# Design review: an antibody Fv against a Stappiaceae head-tail adaptor protein

Target, the head-tail adaptor protein from Stappiaceae: MRKDLSAEVVNAEFEELGSEALYGPQACLVLWARDEDEGIDFGGASRPVGRSSLLKVRVSEVTPIQGGTFEVDGQSHKVIAKPLIKDRARLVWTCQVQPV

Starting Fv, with heavy (HC) and light (LC) chains each numbered sequentially: VH: QVQLVESGGGVVRPGRSLRLSCAASGFTFSDHDMNWVRQAPGKGLEWVAYIGLRPNSGYYRDSVKGRFTISRDDSKNTLYLQMNSLRTEDTAVYYCARYNKRTVADGPNILIMDVWGLGTTVTVSS VL: DIVMTQSPLSLSVTPGEPASISCRSSQSLSEYYPVPALDWYLQKPGHSPQLLIYLASNRASGVPDRFSGSGSGTEYTLKISRVEAEDVGVYYCMQTYQFPYTFGQGTKLEIK

The predicted pose of the binder on its target:
Amino acid sequence: MRKDLSAEVVNAEFEELGSEALYGPQACLVLWARDEDEGIDFGGASRPVGRSSLLKVRVSEVTPIQGGTFEVDGQSHKVIAKPLIKDRARLVWTCQVQPV
Amino acid sequence: QVQLVESGGGVVRPGRSLRLSCAASGFTFSDHDMNWVRQAPGKGLEWVAYIGLRPNSGYYRDSVKGRFTISRDDSKNTLYLQMNSLRTEDTAVYYCARYNKRTVADGPNILIMDVWGLGTTVTVSS
Amino acid sequence: DIVMTQSPLSLSVTPGEPASISCRSSQSLSEYYPVPALDWYLQKPGHSPQLLIYLASNRASGVPDRFSGSGSGTEYTLKISRVEAEDVGVYYCMQTYQFPYTFGQGTKLEIK
Repeated sequence: MRKDLSAEVVNAEFEELGSEALYGPQACLVLWARDEDEGIDFGGASRPVGRSSLLKVRVSEVTPIQGGTFEVDGQSHKVIAKPLIKDRARLVWTCQVQPV
Repeated sequence: QVQLVESGGGVVRPGRSLRLSCAASGFTFSDHDMNWVRQAPGKGLEWVAYIGLRPNSGYYRDSVKGRFTISRDDSKNTLYLQMNSLRTEDTAVYYCARYNKRTVADGPNILIMDVWGLGTTVTVSS
Repeated sequence: DIVMTQSPLSLSVTPGEPASISCRSSQSLSEYYPVPALDWYLQKPGHSPQLLIYLASNRASGVPDRFSGSGSGTEYTLKISRVEAEDVGVYYCMQTYQFPYTFGQGTKLEIK
């Protein structure tokens, strides 16, 4: 299935499945993604697991940057890397976040 | 006709509990995030807690975290603040406030506290 | 916690004259976000607080145009171009940059 979705399809996905969030003073909808393909810093013998997650937000709602914070479900999440637009239609930010 | 009315305040001794209610009318309560803000006698405003629309969406100031619980019952159009282990420094007028969404010049949605209740007084003294 | 510091804490103004209230934050309220996360409230004597200005410069519904706000980063200003008797009360800035939200200590405006 191709992922070059129209704005209508992207908006419907966020409206149906998204969680309400705050990005500073801005309200938005976010979608969680799995983070198992992320690089995790390994120091010697230990491997922290599940410390970061991918959070998606529409380009039309917010412009996240590294260092910004999302508030979702009673928890704060810091954007720890430069957000990327990975979808073909360029409608969605993908943000790597960690709990604060 | 939008209205918020707090109740449940009173005089209690330290260590006791109170439950504040905020009854909402004139708007669709289930569409709005909510806040509690307090004001100690002769003092300024102090934000206490925030709740969103989903379960486990509460945020708290550190001095009340673990003692206070914000909750909502959308079927009753009511916001609650459960206050346990009360201390004298919790003495204040407690306001509930509605967050509302605004779109600024075709920009992002932002939240504003546009409607406030009249307040209910909590006095914690021995 | 972000500390919000208002200046002056008390202000006595002749009717018809301008007034200016400043609010300084212990860290930027506009870093990482495209809009400044600062709101202004007025609490008139005996009343609940009411929103005046949101996001540093936007007037809330029903607020007269003699009220204006400006600022970015750590420095914010509320101005009243011509003070009227109904403007008496305590003015608060509040940051919505991050939890916990915090208010300034308030600026009491009086008519002299």

Every structure and binding outcome here comes from computation rather than experiment.

## The HC CDR2 and CDR3 loops and their LC neighbours

For HC N56G, predicted binding to the target is steady. The CDR2 asparagine only grazes target D73 and G74, and glycine does the same, so the side chain appears to contribute little here. The starting design remains the current lead.

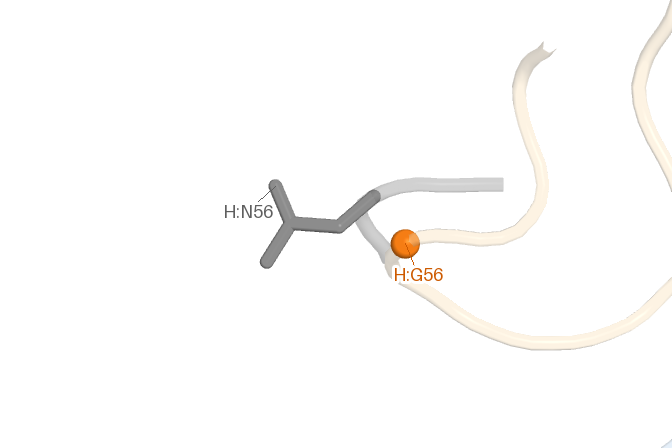
HC N56G, with the old side chain gray and the new residue orange; target residues, blue in the close-ups, are too distant to be drawn here. The close-ups each come from a single predicted structure, whose polar contacts are dashed; the text counts only contacts that most of the models share.

Calculations indicate that HC N109Y with LC F99H disfavors complex formation. In the current lead, HC N109 shares a backbone hydrogen bond with target A27, and LC F99 rests against target L22 and E71. The variant cannot be placed reliably on the target, so its contacts are unknown. Polar histidine may suit the leucine less well than phenylalanine does, but either CDR3 substitution could be responsible.

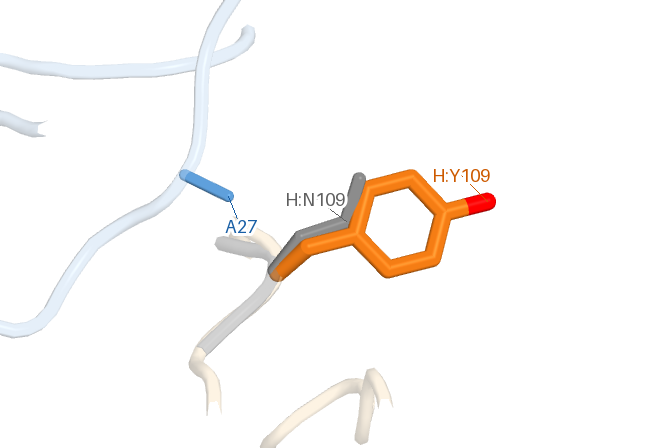
HC N109Y beside target A27.

When HC L53N and LC F99H are introduced into the current lead, predicted binding is greatly weakened. HC L53 originally lies against target E20, so this pair makes two hydrophobic contact residues more polar. Loss of nonpolar packing is a plausible cause, although there is no dependable model of the new complex to check.

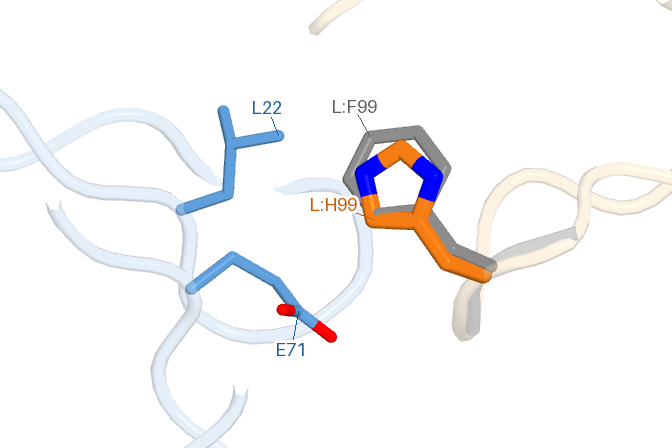
LC F99H laid onto the earlier design's pose, with target L22 and E71.

The variant with HC L53I and LC L55E, set against the current lead, is predicted to be a much weaker binder. Its placement is also uncertain. Isoleucine keeps a hydrophobic group at the position facing target E20 but changes its branching. Glutamate puts a charge where LC L55, in CDR2, covers the nonpolar ring of target P25. That looks the harsher change, though the pair does not separate them.

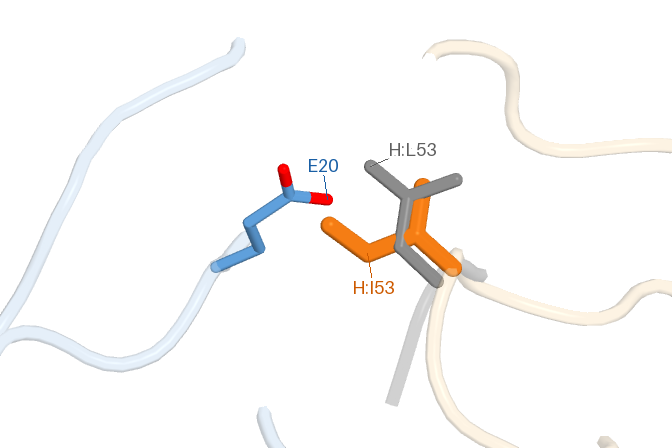
HC L53I laid onto the earlier design's pose, with target E20.

The variant with HC L53S and HC G107V is expected to bind far worse. Serine removes most of the side chain that meets target E20. Valine adds bulk and restricts the backbone at a CDR3 glycine with no persistent target contact. No trustworthy pose emerges to show which matters, and none of these pairs is carried forward.

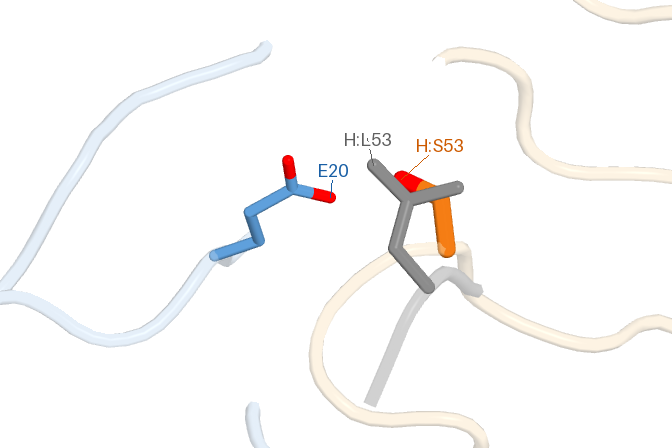
HC L53S laid onto the earlier design's pose, with target E20.

## Aromatics around target E71 and the backbone at target A27

LC F99Y draws a flag for a predicted loss of affinity. Tyrosine sits against target L22 and E71 just as phenylalanine does, so the contacts do not explain the result. One possibility is that the added hydroxyl is costly to bury. The current lead keeps phenylalanine.

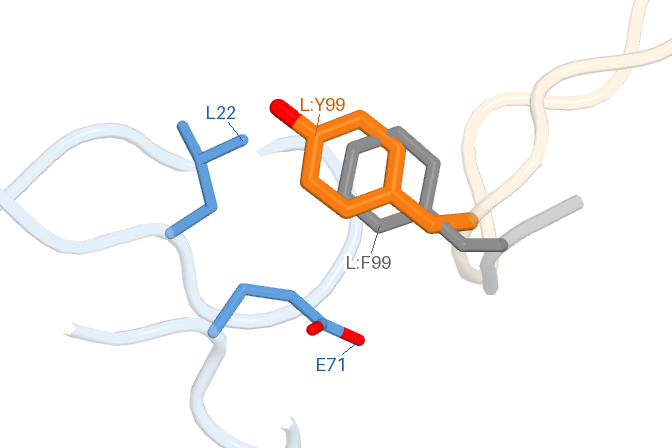
LC F99Y with target L22 and E71.

For HC Y59M with HC N109L, computed binding is about unchanged. HC Y59 lies across target E71, G74 and Q75 and hydrogen bonds to the backbone of target V72, G74 and Q75. Methionine retains only the packing against G74. Meanwhile HC L109 keeps the backbone bond to target A27 and adds packing there. A gain may be offsetting a loss, but neither is isolated, and the pair is not adopted.

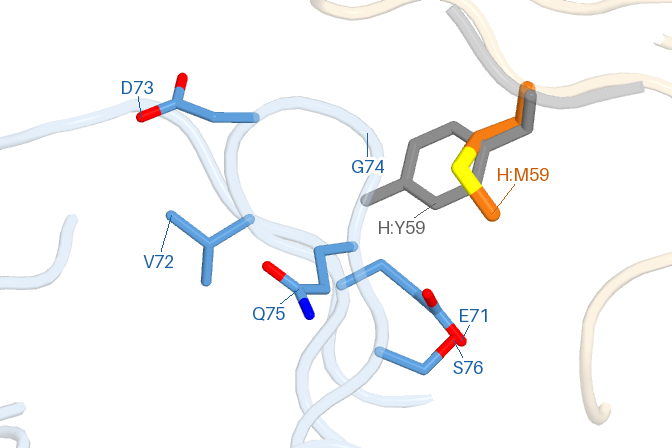
HC Y59M with target residues E71 through S76.

Calculations indicate that HC L53D with HC Y59H makes the complex less favorable. Aspartate still touches target E20 but brings a like charge close to it. Histidine keeps only the contact with target G74 and loses the tyrosine's hydrogen bonds. Either effect could outweigh a new contact between HC K101 and target A27, and the current lead stands.

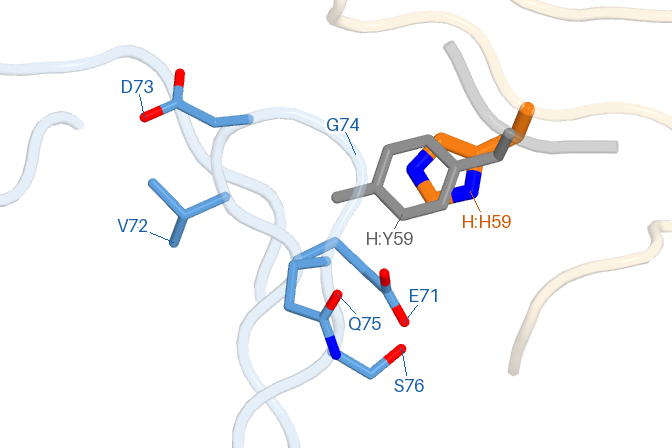
HC Y59H with target residues E71 through S76.

When HC N109K is introduced, modelled binding is left essentially unchanged. Lysine makes the same hydrogen bond to target A27 as asparagine. That bond joins two backbones, which probably explains why this exchange of side chains is tolerated. Asparagine stays.

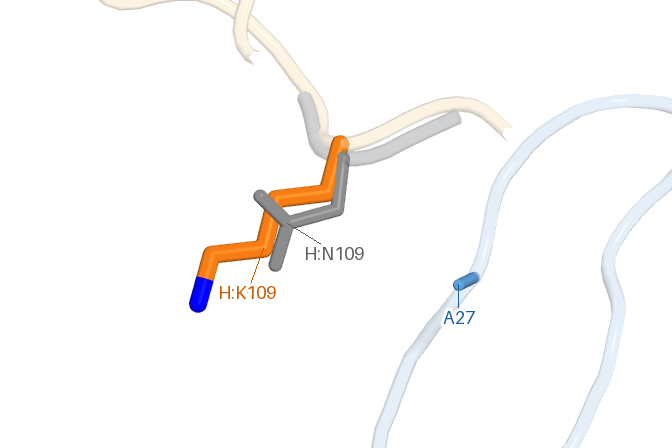
HC N109K beside target A27.

## The acidic patch at target E15 and E20

The HC D33R variant, set against the current lead, is a stronger predicted binder. The CDR1 aspartate holds a negative charge near target E20, whereas arginine lies against that glutamate and forms a salt bridge. Exchanging repulsion for attraction is the likely benefit. Nearby, HC Y50 gains a hydrogen bond to target E20, and HC R54 gains a salt bridge with target E15 and a hydrogen bond to its backbone. HC L111 loses its packing against target L22. This variant becomes the current lead.

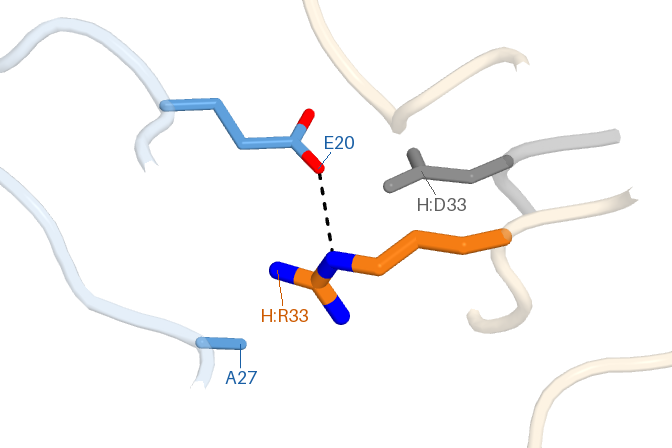
HC D33R with target E20 and A27.

The variant with HC R33A and LC F99Y is expected to bind much worse than this new lead. Alanine gives up the salt bridge and packing at target E20. LC Y99 keeps target E71, adding a hydrogen bond through its own backbone, but leaves target L22. HC Y50 loses its hold on target E20 and L22, and HC N56 its backbone bond to target G74. New packing by HC I110 and L111 apparently does not compensate. Since LC F99Y is unfavorable alone, the drop cannot be assigned wholly to the missing arginine. Neither substitution is kept.

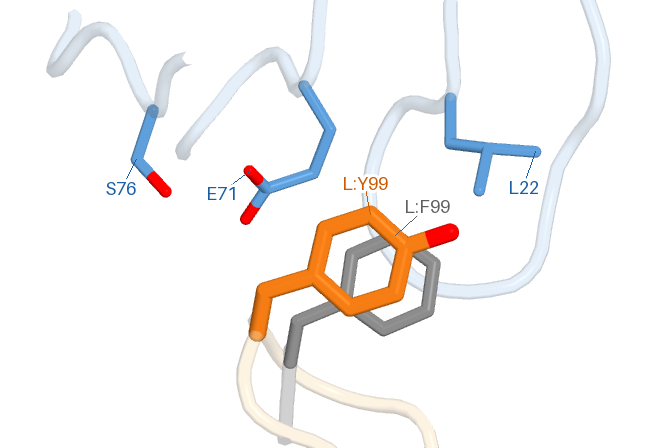
LC F99Y with target L22, E71 and S76.

## The loops around target P25, Q26 and G74

LC V35I is flagged as making little difference to predicted affinity. This CDR1 valine only brushes target P25 in the current lead, and isoleucine finds no lasting contact. Packing between HC Y59 and target Q75, and between LC P34 and target Q26, also disappears, suggesting that these contacts are peripheral. Valine is retained.

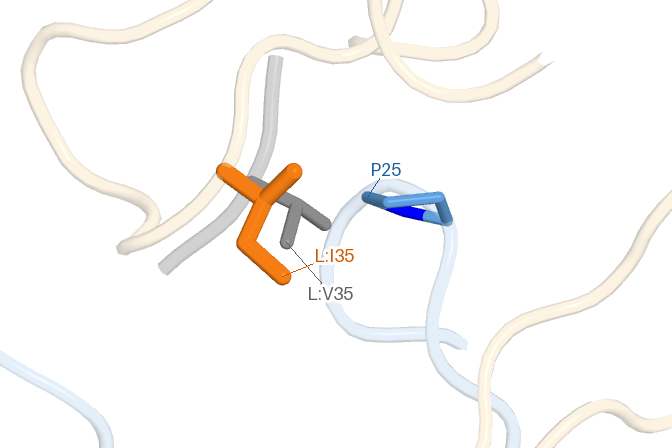
LC V35I beside target P25.

For HC Y59V with HC N109M, predicted binding is lower. The current lead's tyrosine hydrogen bonds to the backbone of target E71, V72 and G74, while the short valine merely rests against G74. HC M109 makes a backbone bond to target A27, which the asparagine now only skims, and HC I110 gains packing against target Q26. However, HC Y50 and L53 lose hydrogen bonds to target E20, and HC R54 loses one to target E15. A wider loosening of CDR2 may explain why this pair fares worse when the earlier one containing HC Y59M does not. The pair is set aside.

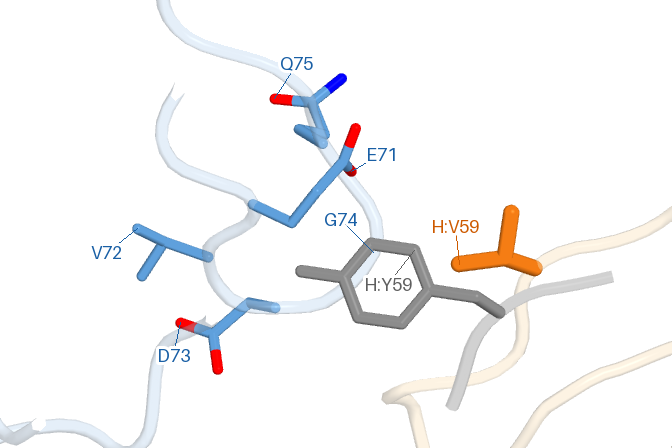
HC Y59V with target residues E71 through Q75.

Calculations indicate that HC G58H with HC A105G favors complex formation. HC position 58 only grazes target G74 before and after, and HC position 105 has no regular contact in either form, so their own contacts do not explain the gain. Elsewhere, HC N56 settles against target D73, and HC S57 packs against target E20 as HC L53 ceases to. HC P108 trades packing at target Q26 for a hydrogen bond from its backbone. Removing one glycine and adding another may reshape the loops. Both substitutions enter the current lead.

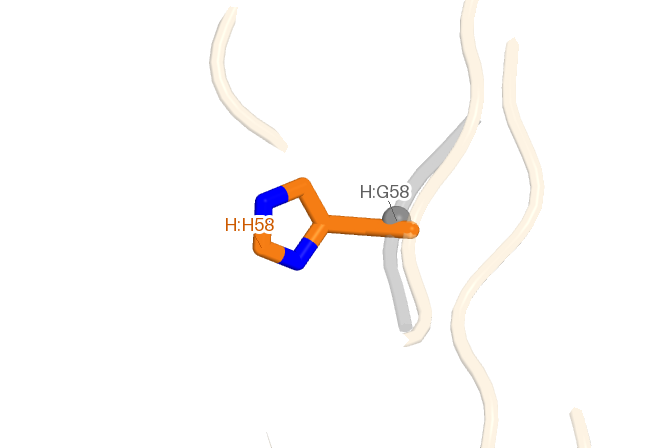
HC G58H, with no target residue near enough to be drawn.

When HC R102V and HC G107V are introduced into that lead, predicted binding improves. Neither arginine nor valine at HC position 102 holds a target contact. HC V107 packs against target Q26, which glycine scarcely reaches, and the HC N109 side chain moves its hydrogen bond from the backbone of target A27 to that of target E61. The added packing is a plausible contributor, though HC R102V could act indirectly. The earlier poor result with HC G107V may therefore reflect HC L53S or the different background. Both substitutions are carried forward.

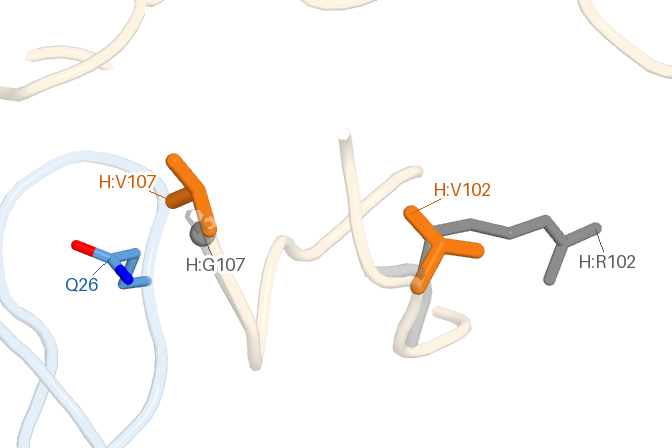
HC G107V and HC R102V with target Q26.

## The whole interface

The best design overall carries HC D33R, G58H, R102V, A105G and G107V, with LC unchanged. It is predicted to bind far better than the start, and its interface is modelled with confidence.

Final Fv: VH: QVQLVESGGGVVRPGRSLRLSCAASGFTFSDHRMNWVRQAPGKGLEWVAYIGLRPNSHYYRDSVKGRFTISRDDSKNTLYLQMNSLRTEDTAVYYCARYNKVTVGDVPNILIMDVWGLGTTVTVSS VL: DIVMTQSPLSLSVTPGEPASISCRSSQSLSEYYPVPALDWYLQKPGHSPQLLIYLASNRASGVPDRFSGSGSGTEYTLKISRVEAEDVGVYYCMQTYQFPYTFGQGTKLEIK

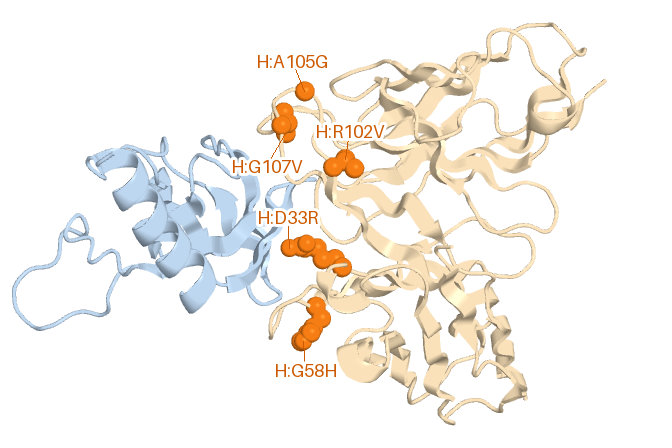
The whole final complex, with the target pale blue, the binder pale orange and side chains that differ from the start as orange spheres.

The predictions favor positive charge and hydrogen bond donors facing target E20 and E15. Arginine at HC position 33 is the only gain isolated by a single substitution, and HC Y50 and R54 support it. Acidic residues near target E20 are best avoided. Leucine is the prudent choice at HC position 53, although every unfavorable replacement there comes with a second substitution.

Around target L22 and E71 to G74, the predictions favor aromatics. Phenylalanine at LC position 99 is preferred to tyrosine, and both pairs containing histidine there fare poorly. Tyrosine at HC position 59 supplies packing and hydrogen bonds to the target backbone, though methionine is tolerated alongside HC N109L.

From target Y23 to A27, the modelled interface relies on largely nonpolar packing and backbone hydrogen bonds from HC V107 through L111 and from LC Y32, Y33, A37 and L55. The two LC tyrosines, never varied here, also cover target I65 to T69. A charge at LC position 55, over target P25, is suspect. HC N56G, HC N109K and LC V35I are each about neutral, suggesting some freedom at those sites. HC G58H with A105G, and HC R102V with G107V, are favored as pairs and are best kept that way until tested separately.